# Replacements in an antibody Fv against a Morganellaceae single-stranded DNA-binding protein

Target sequence: MELLNKVQLIARLGSSPKDNLKYSERNGEAMTYFSVAINRHDSEGKPITDWFNISAYGKIAEIAANFGQKGQLVYIEAKLQPTNNSCSIIMNFQTGVFRVLPNSRNTNAGAQNG

Starting Fv: VH: EVKLEESGGGLVQPGGSMKLSCAASGFEFKLYYMDWVRQSPEKGLEWVAEIEPGKSPPAIHYAESVKGRFTVSRDDSKSSVYLQMNSLRAEDTGIYYCSGISFQYWGQGTLVTVSA VL: QVVLTQSPGIMSASPGEKVTITCSASSSLNEIYWFQQKPGTSPKLWIYSTSNLASGVPARFRGSGSGTSYSLTISRMEAEDAATYYCQQFLIYPYTFGGGTKLEIK

The two are predicted to dock like this:
Amino acid sequence: MELLNKVQLIARLGSSPKDNLKYSERNGEAMTYFSVAINRHDSEGKPITDWFNISAYGKIAEIAANFGQKGQLVYIEAKLQPTNNSCSIIMNFQTGVFRVLPNSRNTNAGAQNG
Amino acid sequence: EVKLEESGGGLVQPGGSMKLSCAASGFEFKLYYMDWVRQSPEKGLEWVAEIEPGKSPPAIHYAESVKGRFTVSRDDSKSSVYLQMNSLRAEDTGIYYCSGISFQYWGQGTLVTVSA
Amino acid sequence: QVVLTQSPGIMSASPGEKVTITCSASSSLNEIYWFQQKPGTSPKLWIYSTSNLASGVPARFRGSGSGTSYSLTISRMEAEDAATYYCQQFLIYPYTFGGGTKLEIK
Repeated sequence: MELLNKVQLIARLGSSPKDNLKYSERNGEAMTYFSVAINRHDSEGKPITDWFNISAYGKIAEIAANFGQKGQLVYIEAKLQPTNNSCSIIMNFQTGVFRVLPNSRNTNAGAQNG
Repeated sequence: EVKLEESGGGLVQPGGSMKLSCAASGFEFKLYYMDWVRQSPEKGLEWVAEIEPGKSPPAIHYAESVKGRFTVSRDDSKSSVYLQMNSLRAEDTGIYYCSGISFQYWGQGTLVTVSA
Repeated sequence: QVVLTQSPGIMSASPGEKVTITCSASSSLNEIYWFQQKPGTSPKLWIYSTSNLASGVPARFRGSGSGTSYSLTISRMEAEDAATYYCQQFLIYPYTFGGGTKLEIK
């Protein structure tokens, strides 16, 4: 039985990954970080937004920076990595997926990309 | 606008050497992976090498067919990547492209002909 | 190394026909990229991350797939779509391209 460590999200980009593209001072690897938002409703029907911070390293950081823009709906595959204070959501080239999904075509207003 | 321009190709005899250059502009070159890809009628598109951004020396990955014979380097101050090719063989003949930003941008290519 | 097998190698389509080109991988992949190339020009990124159209690519193109099976579909063939299409993976070193599919207009 193989062990599993996978995070899958469908979420809206809260920031453009290009804005934070740099290389790590520790190992020289390309990196970026960005936020994603998932909207839901609580038990009383009130809207809640869950925010997640994503760190991306290597080629996947470059892909996210080149193709991702704030407001876009994205599909992400990542993994959890323990840190000193919590658990980080980390994308690396070997296990990461970053896909821009179509915006809803249910609106005719220019409410596309963000 | 992003631009990539290869140079340095030409005719060379088997066993010879040649150095290709790729000049980049329009983006922050030092942050990006750069790749060499070649194309021939016999093999189609063939990835040759990739050089990572970051520390000196940067990490480099090679196709098995060129390992030990080709060396990639980059000069971030000149926004340039280089391909030093040694011990050239007839099967190295092709158009050599540099490519960057997740293969979104390609130069026009430079022709390398390895023929006696 | 991950072998990408494209099918068909060559095909013709009449204007308005639906075209499907396939790319089969010898092992499971996360993403595939598609490139269009016309004679005398460099490859152009056509579809990135399996299903995203590159800038300027007509909406009649669609990419799909997962794992070992991927496809590029043209809903209605047009003369300008005649070109050679390549799939590519860059998940696993060495990076590999498919052998190409030459699409001709009838």

The site on the single-stranded DNA-binding protein centred on a helix bearing K59, E62, I63, N66 and F67, flanked by L21–G28 and F93–V100. The starting VH faced the first flank, VL faced the second, and both reached the helix. Numbering is sequential along each chain, and residues without a VH or VL label belong to the target. All structures and binding effects, however believable, were computed rather than measured.

## Mutant 1: VH G54→K

Swapping in VH G54→K gave a far weaker predicted binder. The CDR-H2 glycine had grazed Y23 and G28. The mutant had no reliable pose, so whether lysine crowded this spot remained uncertain.

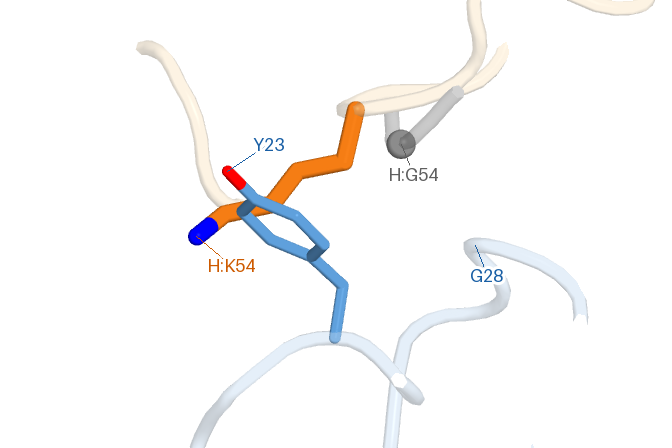
VH G54→K laid onto the earlier pose by Y23 and G28, with the old side chain gray, the new orange and target residues blue. Throughout, dashed lines are the polar contacts of just the one model drawn; a bond that most other predictions lack is treated as absent in the text.

## Mutant 2: VH Y32→R

According to the model, VH Y32→R likely enhanced binding. The CDR-H1 tyrosine had rested against L21 and E62. Arginine kept L21 and hydrogen-bonded to N66. The pose shifted: VH S102 moved its hydrogen bonding from E62 to N66, and VH D35 lost its salt bridge to K59. Engaging the N66 amide may have outweighed those losses. This became the running best.

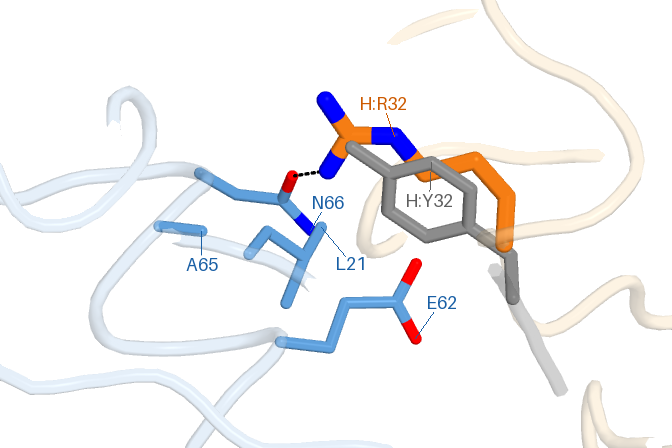
VH Y32→R with L21, E62, A65 and N66.

## Mutant 3: VL I92→Q

The VL I92→Q mutant, built from the running best, was the stronger predicted binder and was carried forward. The CDR-L3 isoleucine had made no lasting contact, and glutamine only brushed F93, too little to explain the gain.

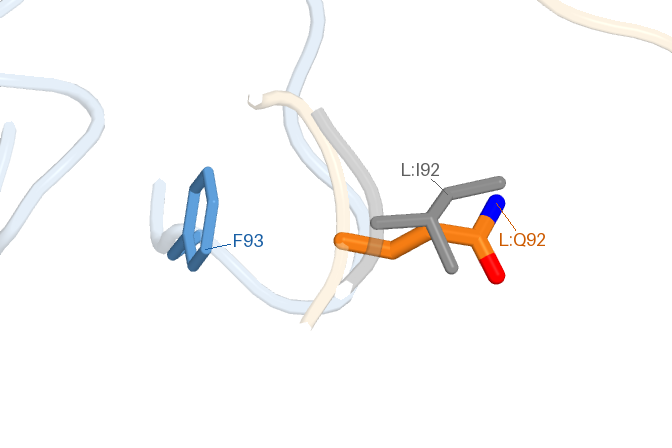
VL I92→Q with F93.

## Mutant 4: VH Y33→R

VH Y33→R seemed to leave predicted affinity much lower. The CDR-H1 tyrosine had lain against G58, K59 and E62, hydrogen-bonding to the K59 backbone. Arginine formed a salt bridge with E62 but brought positive charge close to K59. The pose moved and VH E50 lost its salt bridge to K59, suggesting that these surroundings accommodated the added charge poorly.

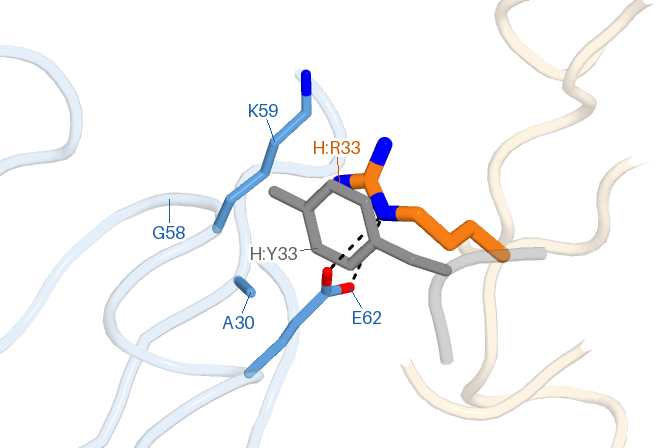
VH Y33→R with G58, K59 and E62.

## Mutant 5: VL F90→L

For VL F90→L, the predicted binding verdict was a decline. The CDR-L3 phenylalanine had pressed against I63 and F67, whereas leucine merely skimmed F93. In this pose, the smaller side chain probably could not cover the helix's hydrophobic patch.

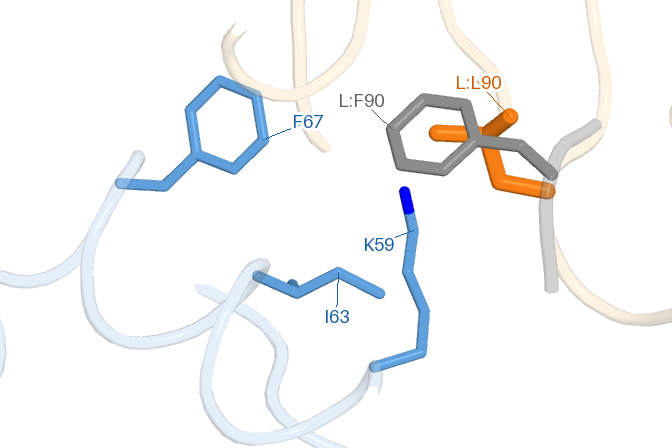
VL F90→L with K59, I63 and F67.

## Mutant 6: VH I101→V

The VH I101→V mutant's predicted affinity decreased. Both side chains sat against N66 from CDR-H3, so the contacts left the drop unexplained, though valine offers one carbon less for packing.

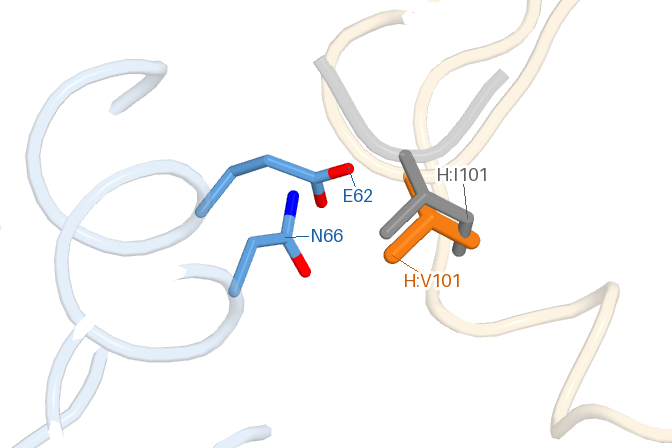
VH I101→V with E62 and N66.

## Mutant 7: VH Y33→R/VH G54→K/VL A54→Q

With VH Y33→R/VH G54→K/VL A54→Q, the Fv ended up a far weaker predicted binder. VH R33 again paired with E62 while crowding the charge of K59. VH K54 found no stable partner, and VL Q54 in CDR-L2 grazed F67. The pose shifted, pulling VH L31 off K22 and Y23. Each VH replacement had already fared badly alone, leaving the VL effect unknown.

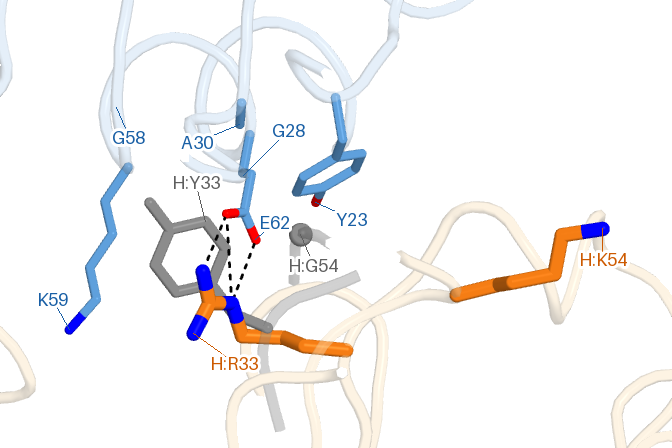
VH Y33→R/VH G54→K with Y23, G28, K59 and E62.

## Mutant 8: VH L31→S

The model indicated that VH L31→S likely diminished binding. The CDR-H1 leucine had spanned L21, K22 and Y23, but serine reached only Y23, and VH K30 lost its backbone hydrogen bond to that residue. Serine was probably too short to cover this flank.

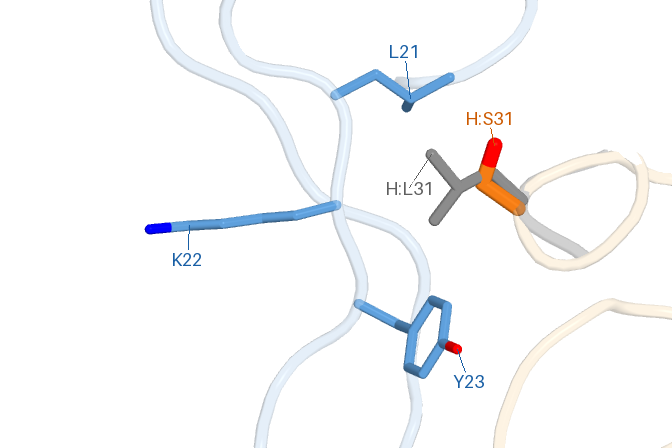
VH L31→S with L21, K22 and Y23.

## Mutant 9: VH Y33→Q

Built from the running best, the VH Y33→Q mutant was predicted to be much the weaker binder. It had no dependable pose to interpret. Glutamine presumably supplied neither tyrosine's broad contact with the helix nor a charge to pair with E62.

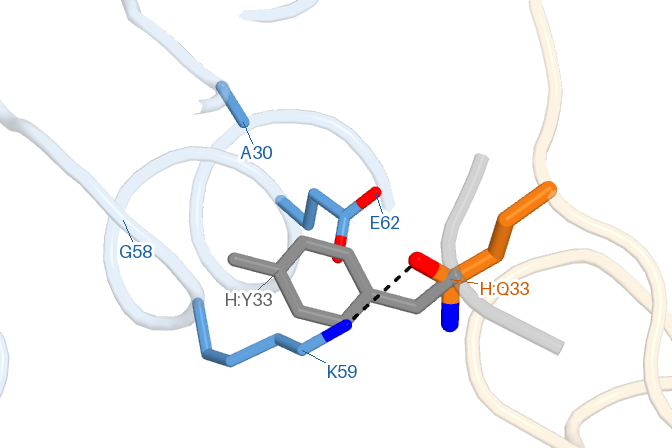
VH Y33→Q with G58, K59 and E62.

## Mutant 10: VH R32→H/VL Y33→F/VL Y48→R

VH R32→H/VL Y33→F/VL Y48→R appeared to leave computed affinity far lower. VH R32 had contacted L21, VL Y33 in CDR-L1 had met F67, and framework VL Y48 had covered F67 and V100. Arginine might suit that hydrophobic surface poorly, but no trustworthy pose emerged and the three effects could not be separated.

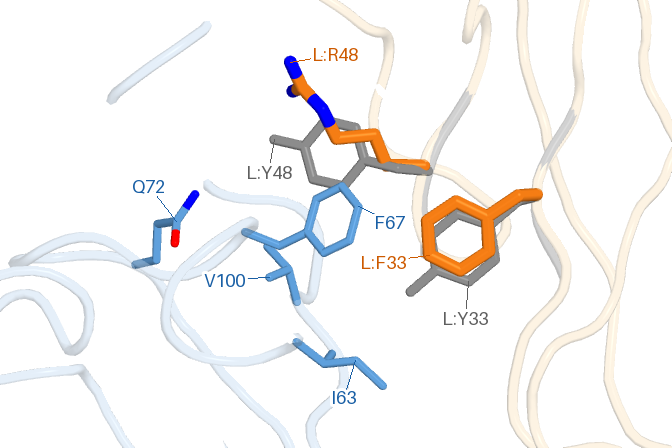
VL Y48→R/VL Y33→F laid onto the earlier pose by I63, F67 and V100.

## Mutant 11: VL S49→L

The verdict on VL S49→L was that modelled binding worsened. The CDR-L2 serine had sat against V100, whereas leucine contacted F67. VL Y48 lost V100 and VL F90 lost F67, so the added bulk may have disrupted neighbouring packing, despite a new salt bridge from VL E31 to R99.

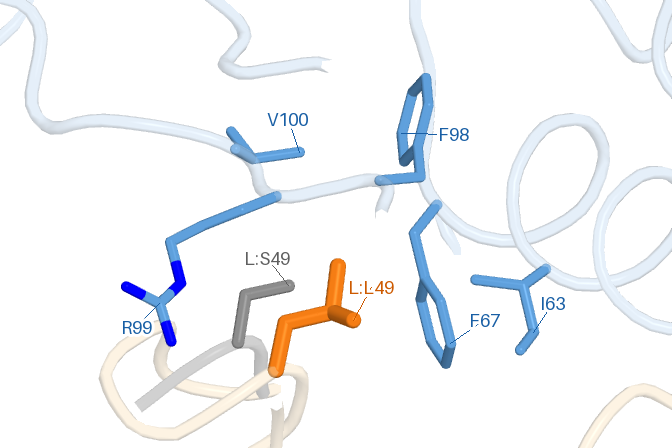
VL S49→L with F67, R99 and V100.

## Mutant 12: VH Q104→Y

With VH Q104→Y, predicted affinity fell. The CDR-H3 glutamine had hydrogen-bonded to the N66 backbone and leaned on F67. Tyrosine gave up both for A111, near the target's C-terminus, apparently a poor exchange for a hold on the helix.

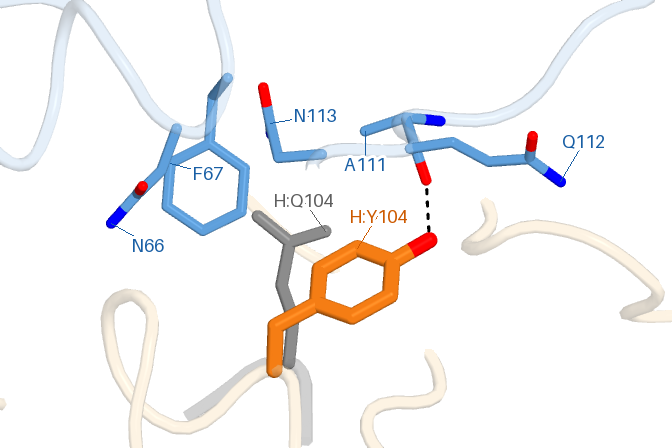
VH Q104→Y with N66, F67 and A111.

## Mutant 13: VH Y33→R/VH E52→N/VL Y95→D

Swapping in VH Y33→R/VH E52→N/VL Y95→D produced a stronger predicted binder. VH R33 once more formed a salt bridge with E62 close to K59. In CDR-H2, VH E52 had lacked a steady partner, but asparagine nestled against Y23 and hydrogen-bonded to the G28 backbone. VL Y95 in CDR-L3 had brushed K59 and F93; aspartate brushed only K59.

As the pose shifted, VH L31 loosened from K22 and Y23, while VL N30 gained hydrogen bonds to the F93 and Q94 backbone. The aspartate may have offset the charge near K59, and the asparagine may have secured the flank, but neither was tested alone. All three replacements entered the running best.

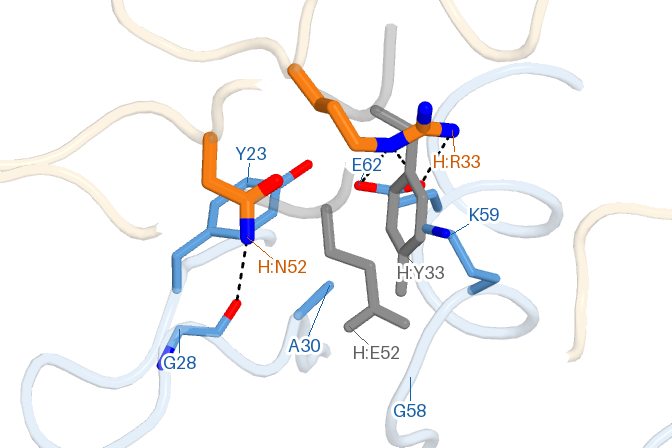
VH Y33→R/VH E52→N with Y23, G28, K59 and E62.

## Mutant 14: VH G54→K

By the model's account, VH G54→K likely had little effect on binding here. Neither glycine nor lysine held a target contact, although VH K55 gained a salt bridge to E25. The position now lay clear of Y23 and G28, perhaps explaining the contrast with mutant 1. The replacement was not kept.

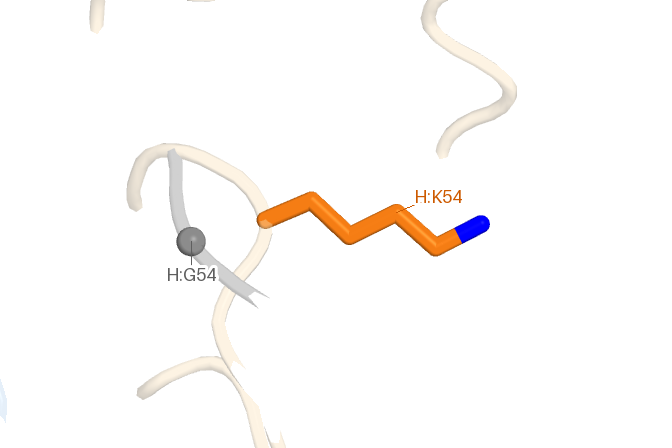
VH G54→K, with no target residue close enough to draw.

## Mutant 15: VH L31→R/VH G54→K/VL F90→L

The VH L31→R/VH G54→K/VL F90→L mutant was predicted to bind about as well as the running best, which stayed in place. VH R31 added glancing contacts with K18 and D19 to those with L21 and Y23, and VH K54 grazed E25. VL L90 kept I63 but lost the packing and backbone hydrogen bond to K59. Either leucine was tolerated in this pose or the other replacements compensated.

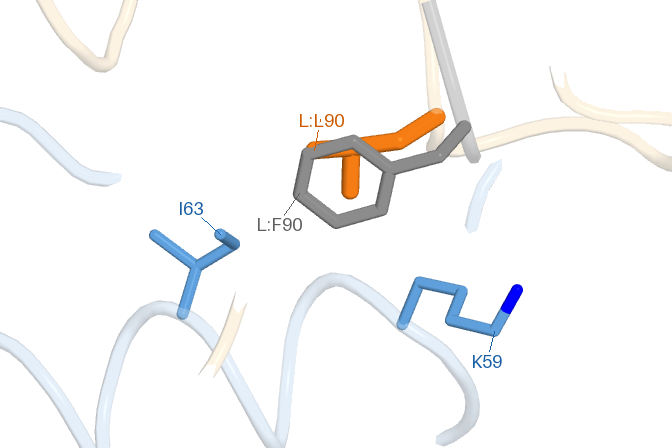
VL F90→L with K59 and I63.

## Mutant 16: VH R33→H/VL Y48→L/VL N52→E

It seemed that VH R33→H/VL Y48→L/VL N52→E left predicted affinity lower. Histidine touched E62 without the salt bridge, and leucine retained F67. In CDR-L2, glutamate lost the asparagine's hydrogen bond to the V100 backbone and only skimmed R99–P102; a carboxylate cannot donate as an amide does. Either lost polar contact could have contributed, as could VL F90 parting from K59.

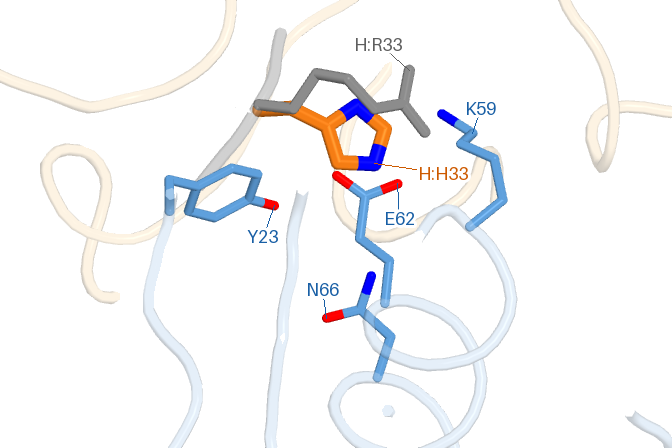
VH R33→H with Y23, K59, E62 and N66.

## Mutant 17: VL Y93→T

For VL Y93→T, the modelled verdict was roughly steady binding. The CDR-L3 tyrosine had made no lasting contact, while threonine hydrogen-bonded to K59. That bond may have offered little over hydrogen bonding to water, and the replacement was not kept.

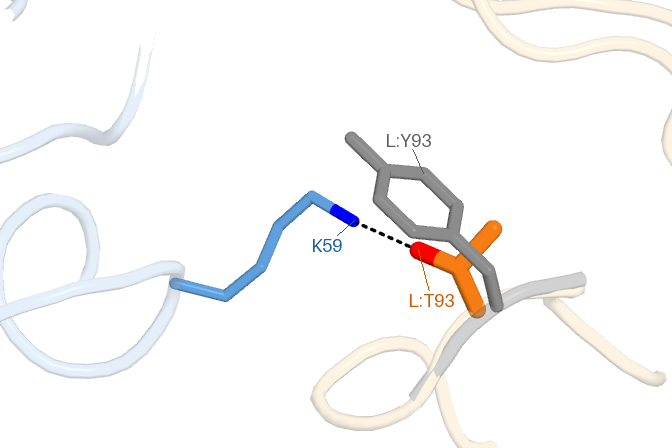
VL Y93→T with K59.

## The best design and what the target favored

Mutant 13 was the best overall, carrying VH Y32→R/VH Y33→R/VH E52→N/VL I92→Q/VL Y95→D. It was predicted to bind far better than the starting Fv, with a confidently modelled interface.

Final Fv: VH: EVKLEESGGGLVQPGGSMKLSCAASGFEFKLRRMDWVRQSPEKGLEWVAEINPGKSPPAIHYAESVKGRFTVSRDDSKSSVYLQMNSLRAEDTGIYYCSGISFQYWGQGTLVTVSA VL: QVVLTQSPGIMSASPGEKVTITCSASSSLNEIYWFQQKPGTSPKLWIYSTSNLASGVPARFRGSGSGTSYSLTISRMEAEDAATYYCQQFLQYPDTFGGGTKLEIK

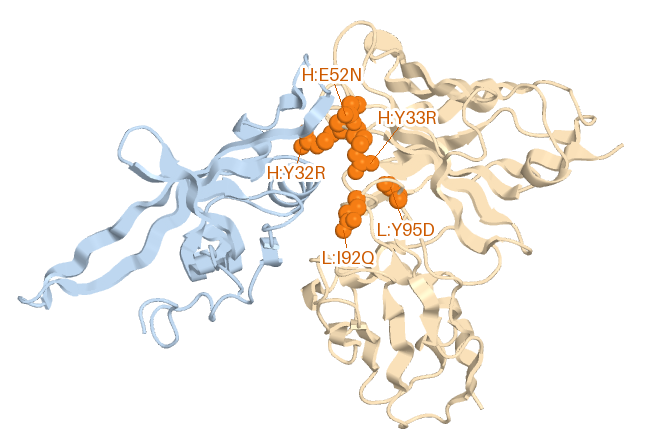
The final complex, with the target pale blue, the binder pale orange and side chains that differ from the start as orange spheres.

The predictions favored polar partners along the helix: VH R32 and VH S102 hydrogen-bonding to N66, VH E50 pairing with K59, and VH R33 with E62. That last arginine was favored only alongside VH N52 and VL D95; otherwise tyrosine fared better. Around I63 and F67, the preferred design kept hydrophobic side chains, including VL Y33, VL L45, VL Y48 and VL F90. On the flanks, the amides of VH N52, VL N30 and VL N52 bonded to target backbone, while VL E31 paired with R99.

The predictions argued against smaller side chains at VH 31 and VH 101, glutamine at VH 33, and extra bulk at VL 49 and VH 104. Lysine at VH 54 and leucine at VL 90 were at best neutral, and their cost appeared to depend on the pose and the accompanying replacements.